# Designing a minibinder against an addiction module antitoxin

The surface covered by the binder runs along a helix of the target, an addiction module antitoxin from Pseudomonadota, and extends onto a neighbouring strand and loops. It mixes nonpolar patches with polar and charged side chains.

Target sequence: MPHIIWRPNAREEARQIIDYISDRNLAAAAQLAELTEYVADRLADPPYVNRAGRVPDTREAIITPNYMLVYRVGTEVIEILAIKHTRQQYP

Starting binder, 66 residues: NNETEAEREARNQAIANELIAELREIAAGDEPIDNAEAIRHSKILHDINPEAYVEFVSILFSYLGF

In silico complex, binder last:
């Protein structure tokens, strides 16, 4: 199975989002934190069910209606590039 | 277990329908949601029915106000 790694900036983005939500709604923050890790750990299973990302060679995995992971599937590594709000413009 | 692929899909869909229906009942009432149970159900759905997962978490986070 490919190894799943987080880009350092993606890890920091996730931490900041969880911290922000924790100050306002602890239940929602707990749900998002648990589901973020769960979804991230299962990107290989099956890695192509999620939709193509807006950047070439990337995919999007829904965590919640408001948050998604953007990741890239390599031959031996799945790299999590970002966690984005689903209405956030990107690239 | 010699379950066919079609039988597994039907069972998974039945589980998904039940979990979504239960969440809709909770969301329609005034009772607080059990967070640990909601997380556990979200994880089950993620594994067995990705479309149902998206529907479930949509209802869940709408109920939570996020």
């Amino acid at each position: 199975m490919p190894h799943i790694i987080w880009r350092p900036n993606a890890r920091e983005e996730a931490r900041q989002i969880i911290d922000y939500i924790s100050d306002r709604n602890l239940a929602a923050a707990a749900q998002l934190a648990e589901l973020t890790e769960y979804v991230a750990d299962r990107l290989a299973d099956p890695p192509y069910v999620n939709r193509a990302g807006r950047v070439p060679d990337t995919r999007e995995a829904i965590i919640t209606p408001n948050y998604m992971l953007v990741y890239r599937v390599g031959t031996e590594v799945i790299e999590i590039l970002a966690i984005k709000h689903t209405r956030q413009q990107y690239p | 277990n010699n379950e066919t692929e079609a039988e597994r899909e039907a069972r998974n869909q039945a589980i998904a329908n039940e979990l979504i229906a239960e969440l809709r009942e909770i969301a329609a009432g005034d009772e607080p949601i059990d967070n640990a149970e909601a997380i556990r159900h979200s994880k089950i759905l993620h594994d067995i029915n990705p479309e149902a997962y998206v529907e479930f978490v949509s209802i869940l986070f709408s109920y939570l106000g996020f």

Every structure and binding outcome here is computed from models of the complex, not measured. Each variant carries substitutions in the binder and is compared with the reference, the best design up to that point.

1. The first variant has tryptophan in place of Tyr53, alanine in place of Ser58 and methionine in place of Leu60, and its predicted binding is far weaker than the reference's. All three sit in binder helix 3. Originally, Tyr53 hydrogen-bonds to the backbone of target Ile63, Ser58 grazes target Pro65, and Leu60 rests on target Gln31. Losing the tyrosine hydroxyl may matter, but the variant cannot be placed reliably, so the cause stays open.

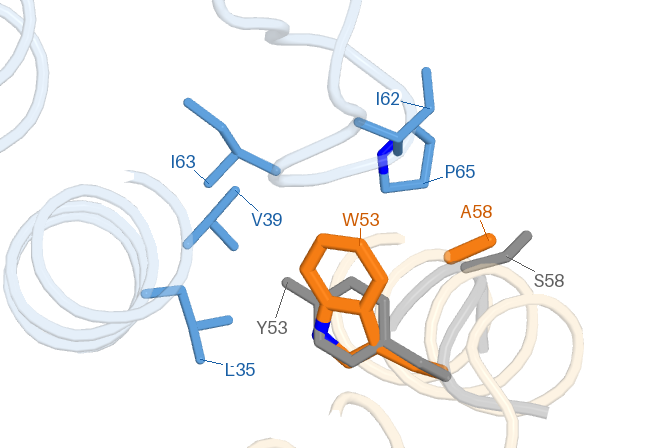
Tryptophan in place of Tyr53 and alanine in place of Ser58, overlaid on the reference pose, with old side chains gray, new ones orange and target residues, including Ile63 and Pro65, blue. These views use one predicted model apiece and draw its polar contacts as dashes; a bond that most other predictions lack is treated as absent in the text.

2. Here helix 2 takes tryptophan in place of Ser42, isoleucine in place of Lys43 and tryptophan in place of His46. Predicted binding falls sharply. In the reference, Ser42 lies against target Leu35, Lys43 forms a salt bridge with target Glu34, and His46 meets target Tyr38 and Arg42. No dependable complex emerges, though crowding and a lost charge pair are plausible causes.

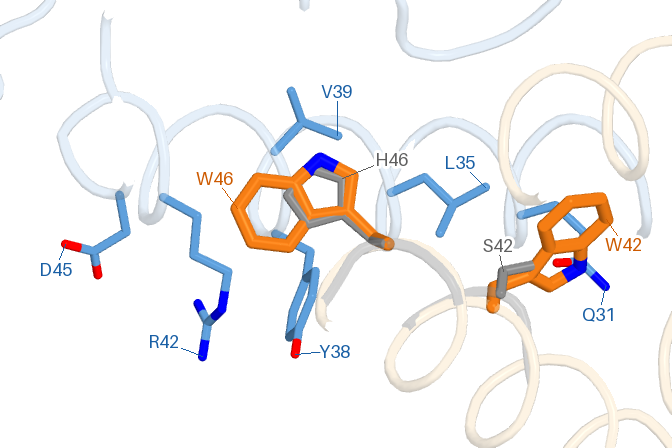
Tryptophans in place of His46 and Ser42, overlaid on the reference pose near target Leu35, Tyr38 and Arg42.

3. For serine in place of His46, tryptophan in place of Phe61 and phenylalanine in place of Leu64, the prediction is much lower affinity. Phe61 normally nestles among target Ala28, Gln31, Leu32 and Thr64, while Leu64 covers target Ala27 and Ala28. Bulkier side chains may not fit there, but the variant's placement is too uncertain to tell.

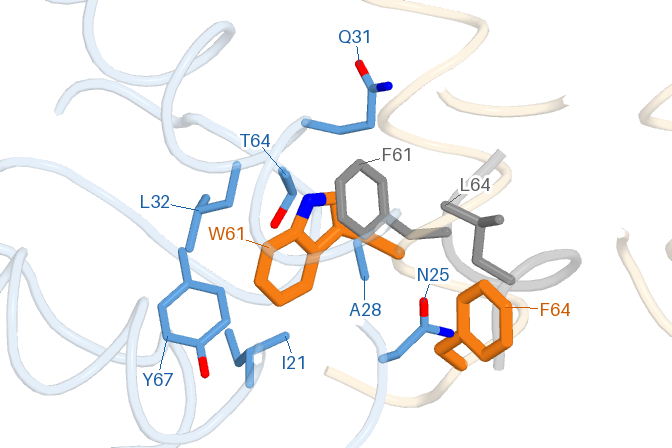
Tryptophan in place of Phe61 and phenylalanine in place of Leu64, near target Ala28, Gln31 and Leu32.

4. This variant has only methionine in place of Leu60, and its modelled binding is on par with the reference's. Methionine, similarly sized and nonpolar, leans on target Gln31 as leucine does. It is not kept, but its neutrality suggests that it does not by itself explain variant 1.

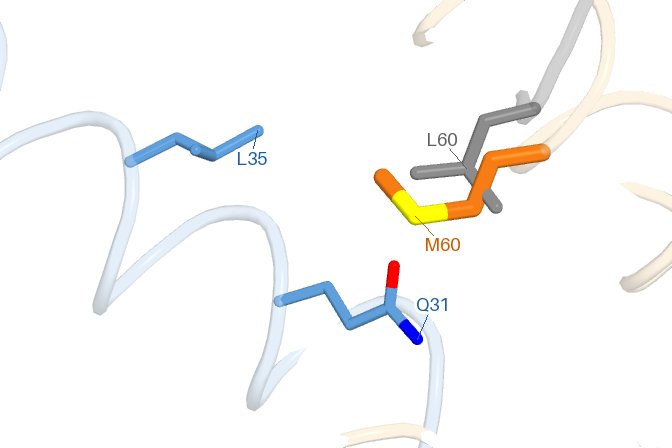
Methionine in place of Leu60, beside target Gln31 and Leu35.

5. Here glycine in place of Phe61 is examined. It diminishes predicted binding. Glycine keeps none of the ring's steady contacts, and binder Asn35 also loses its backbone hydrogen bond to target Gln31. Binder Val57 now meets target Thr64, apparently too little to replace a well-packed aromatic ring. The starting design remains the reference.

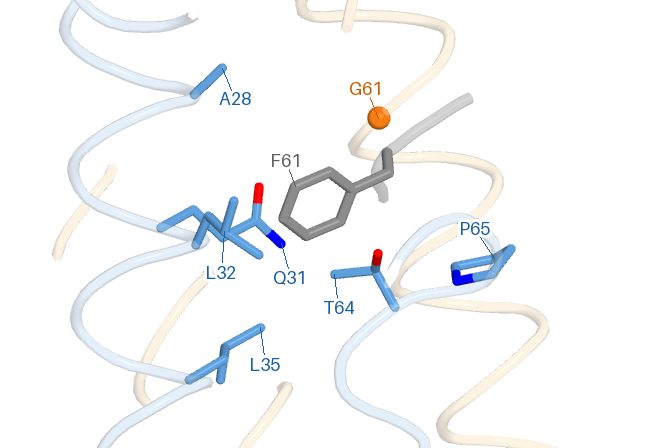
Glycine in place of Phe61, among target Ala28, Gln31, Leu32 and Thr64.

6. For serine in place of Asn35, glutamate in place of Arg40 and phenylalanine in place of His46, all in helix 2, the prediction is higher affinity. Ser35 gives up contact with target Ala27 but adds a hydrogen bond to target Gln31. Position 40 makes no lasting contact either way. Phe46 keeps target Tyr38 and Arg42 and also reaches target Val39 and Tyr48, a largely nonpolar patch that plausibly suits its ring. The individual effects cannot be separated, and all three substitutions carry forward.

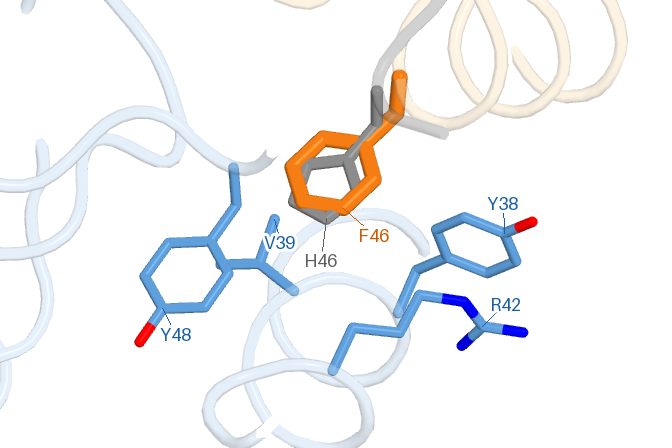
Phenylalanine in place of His46, with target Tyr38, Val39, Arg42 and Tyr48.

7. This variant has phenylalanine in place of Ser35, tyrosine in place of Ile39 and histidine in place of Leu60, and its computed binding is far weaker than the reference's. All three replaced residues touch target Gln31. Rings may overcrowd that spot, although there is no trustworthy model to confirm it.

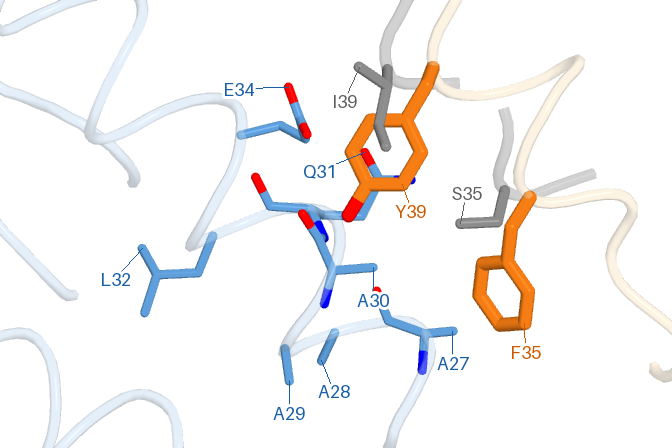
Tyrosine in place of Ile39 and phenylalanine in place of Ser35, overlaid on the reference pose near target Ala27, Gln31 and Glu34.

8. Here alanine in place of Ser35 is examined. Predicted binding is essentially unaffected. The side-chain hydrogen bond to target Gln31 disappears while the backbone one persists, suggesting that the hydroxyl contributes little. The reference keeps serine.

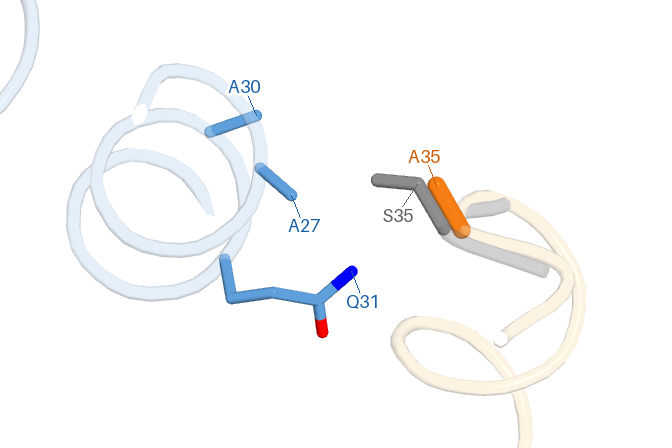
Alanine in place of Ser35, near target Ala27, Ala30 and Gln31.

9. For phenylalanine in place of Pro50, tyrosine in place of Phe61 and serine in place of Phe66, the prediction is a large loss of affinity. In the reference, Pro50 touches target Pro47, and the terminal Phe66 covers target Ile21, Arg24, Asn25 and Ala28. Burying a hydroxyl at position 61 could be costly, but without a reliable complex no single substitution can be blamed.

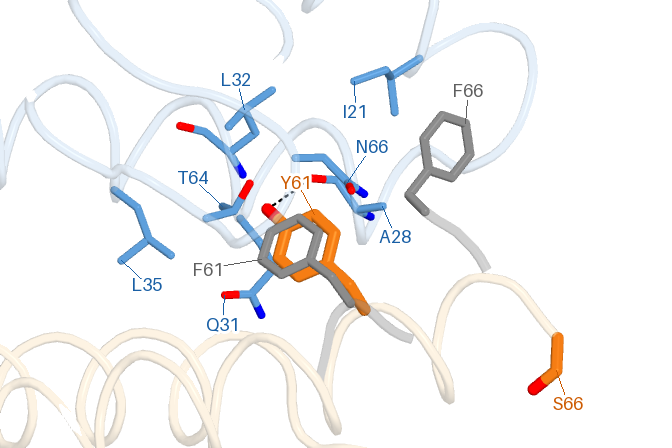
Tyrosine in place of Phe61 and serine in place of Phe66, near target Ile21, Ala28, Leu32 and Thr64.

10. This variant has threonine in place of Val57, in helix 3, and its predicted binding is stronger than the reference's. Threonine keeps valine's branched shape, exchanging a methyl for a hydroxyl. Both only brush target Leu35, Thr64 and Pro65. A faint touch on target Ile63 disappears, as does binder Phe61's contact with target Ala28, so the contacts do not explain the gain. Thr57 carries forward.

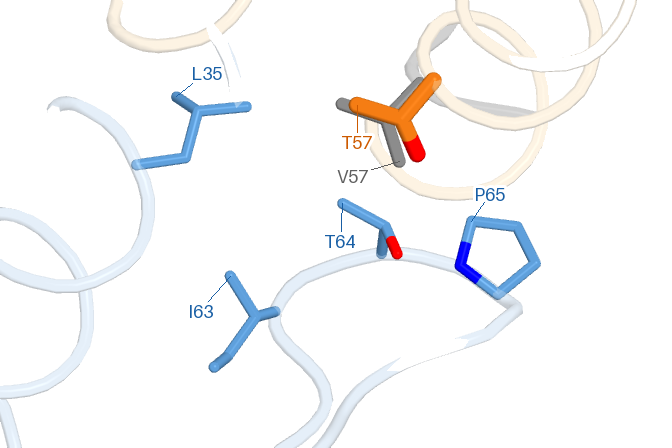
Threonine in place of Val57, near target Leu35, Ile63, Thr64 and Pro65.

11. Here tyrosine in place of Phe46 is examined. Modelled binding hardly changes. Both rings lie against target Tyr38, Val39, Arg42 and Pro47, and tyrosine adds target Tyr48, which phenylalanine misses in the current reference. The site seems to accept the hydroxyl without rewarding it, and Phe46 stays.

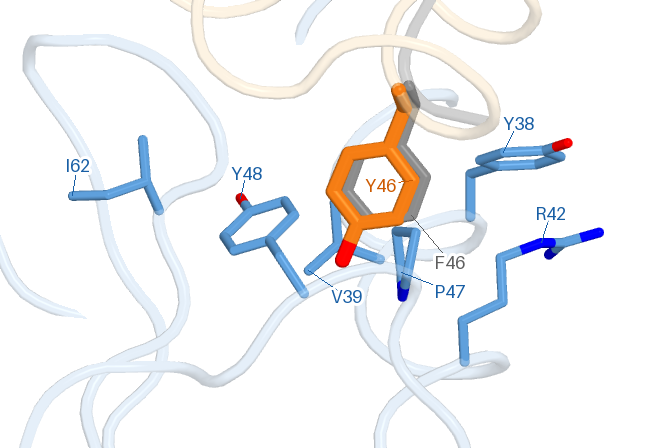
Tyrosine in place of Phe46, with target Tyr38, Val39, Arg42, Pro47 and Tyr48.

12. For valine in place of Phe66, the prediction is about equal affinity. Valine retains target Ile21 and Ala28 but loses target Arg24 and Asn25 and a backbone hydrogen bond to target Asn66. Binder Phe61 meanwhile gains target Leu35. A smaller nonpolar residue appears sufficient here, though the reference keeps Phe66.

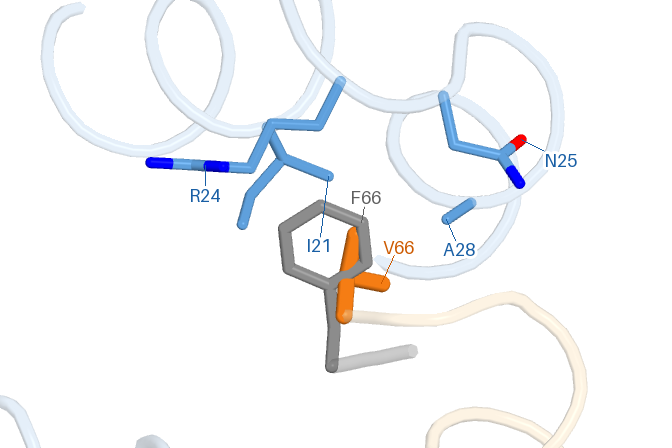
Valine in place of Phe66, beside target Ile21, Arg24, Asn25 and Ala28.

13. This variant has lysine in place of Phe46, aspartate in place of Ser58 and tyrosine in place of Phe66, and its expected binding is far weaker than the reference's. Its position on the target is unresolved. One possible reason is that lysine trades aromatic packing for a positive charge beside target Arg42, which is also positive.

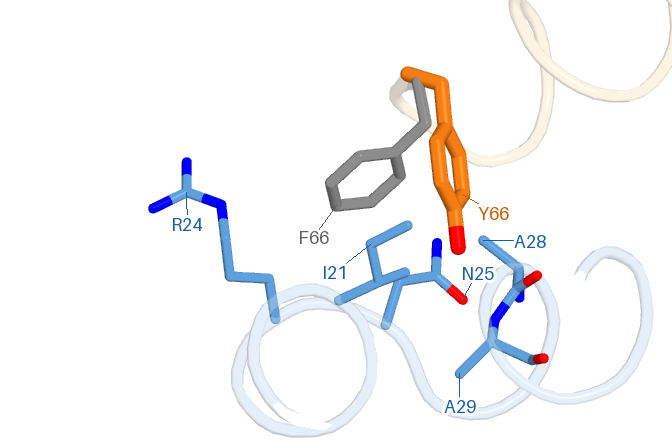
Tyrosine in place of Phe66, overlaid on the reference pose near target Ile21, Arg24, Asn25 and Ala28.

14. Here valine in place of Phe46, tyrosine in place of Asp47 and valine in place of Phe66 are examined together. Predicted binding is greatly diminished. Val46 no longer reaches target Val39 or Arg42. Tyr47 hydrogen-bonds to target Arg42 but lacks aspartate's salt bridge to it and hydrogen bond to target Tyr38. Val66 packs as it does alone, where it is neutral, so positions 46 and 47 are the likelier causes.

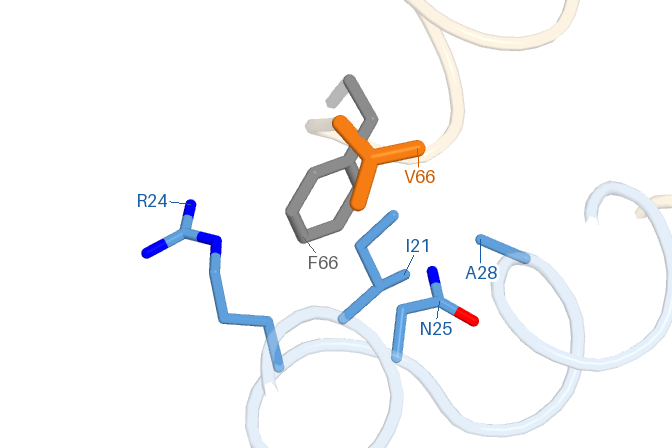
Valine in place of Phe66, with target Ile21, Arg24, Asn25 and Ala28.

15. For tryptophan in place of Phe46, isoleucine in place of Pro50 and phenylalanine in place of Thr57, the prediction is sharply reduced affinity. In the reference, Phe46 and Pro50 both rest on target Pro47, and Thr57 just skims the target. Each replacement is larger and may hold the surfaces apart, but no credible bound arrangement is available to show this.

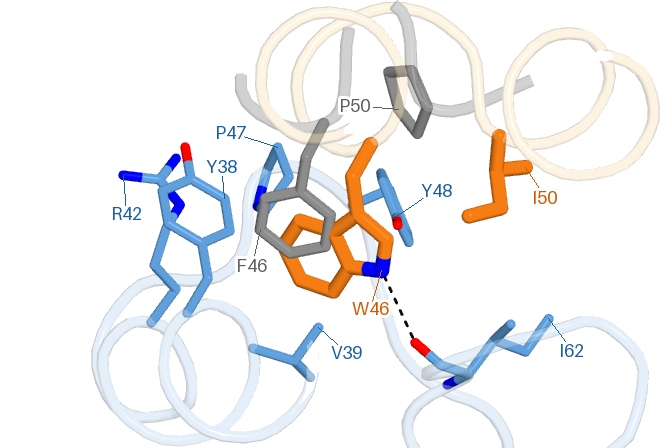
Tryptophan in place of Phe46 and isoleucine in place of Pro50, near target Tyr38, Arg42, Pro47 and Tyr48.

16. This variant has glycine in place of Asp30, threonine in place of Ala38 and isoleucine in place of Val54, and its predicted binding is stronger than the reference's. Loop position 30 makes no steady contact either way. In helix 2, Thr38 hydrogen-bonds to target Gln31, which alanine only grazes. In helix 3, Ile54 settles against target Ile62, whereas valine just brushes target Pro65. Either modest extension could help, but neither is tested alone. All three substitutions are kept.

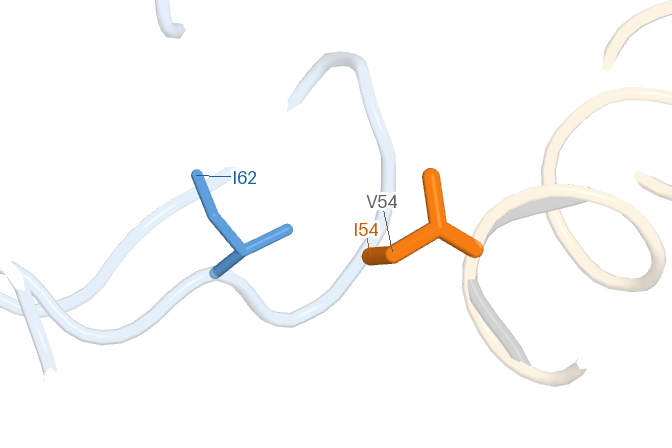
Isoleucine in place of Val54, beside target Ile62.

Variant 16 is the best overall and is predicted to bind far better than the start, with a confidently modelled interface. It has accumulated Gly30, Ser35, Thr38, Glu40, Phe46, Ile54 and Thr57.

Final binder: NNETEAEREARNQAIANELIAELREIAAGGEPIDSAETIEHSKILFDINPEAYIEFTSILFSYLGF

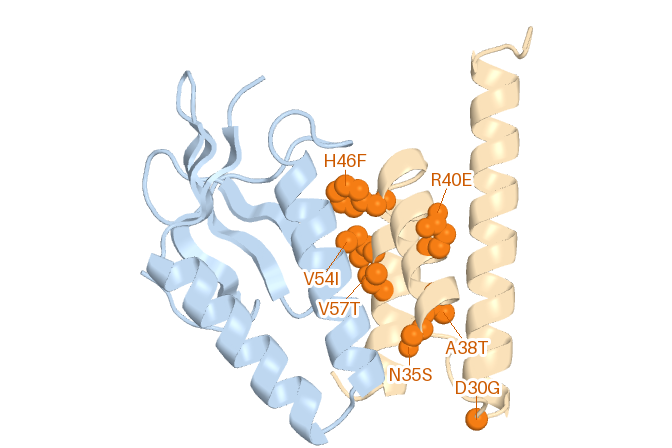
The final complex, with the target pale blue, the binder pale orange and side chains that differ from the start as orange spheres.

The predictions favor a binder that presents two helices, each with an aromatic anchor. Phe61, whose removal alone weakens modelled binding, sits against target Gln31, Leu32 and Thr64. Phenylalanine or tyrosine at binder position 46 covers target Tyr38, Val39 and Arg42. Around these, the best designs keep the salt bridges from Lys43 to target Glu34 and from Asp47 to target Arg42, and the hydrogen bond from Tyr53 to target Ile63, although none is tested separately.

Elsewhere on the binder, the models prefer threonine to valine at 57 and favor Thr38 and Ile54 as part of a group. They accept serine or alanine at 35, leucine or methionine at 60, and phenylalanine or valine at 66. They argue against stripping the side chain from 61, against combinations that remove the ring at 46 or a salt bridge, and against introducing several bulky side chains at once.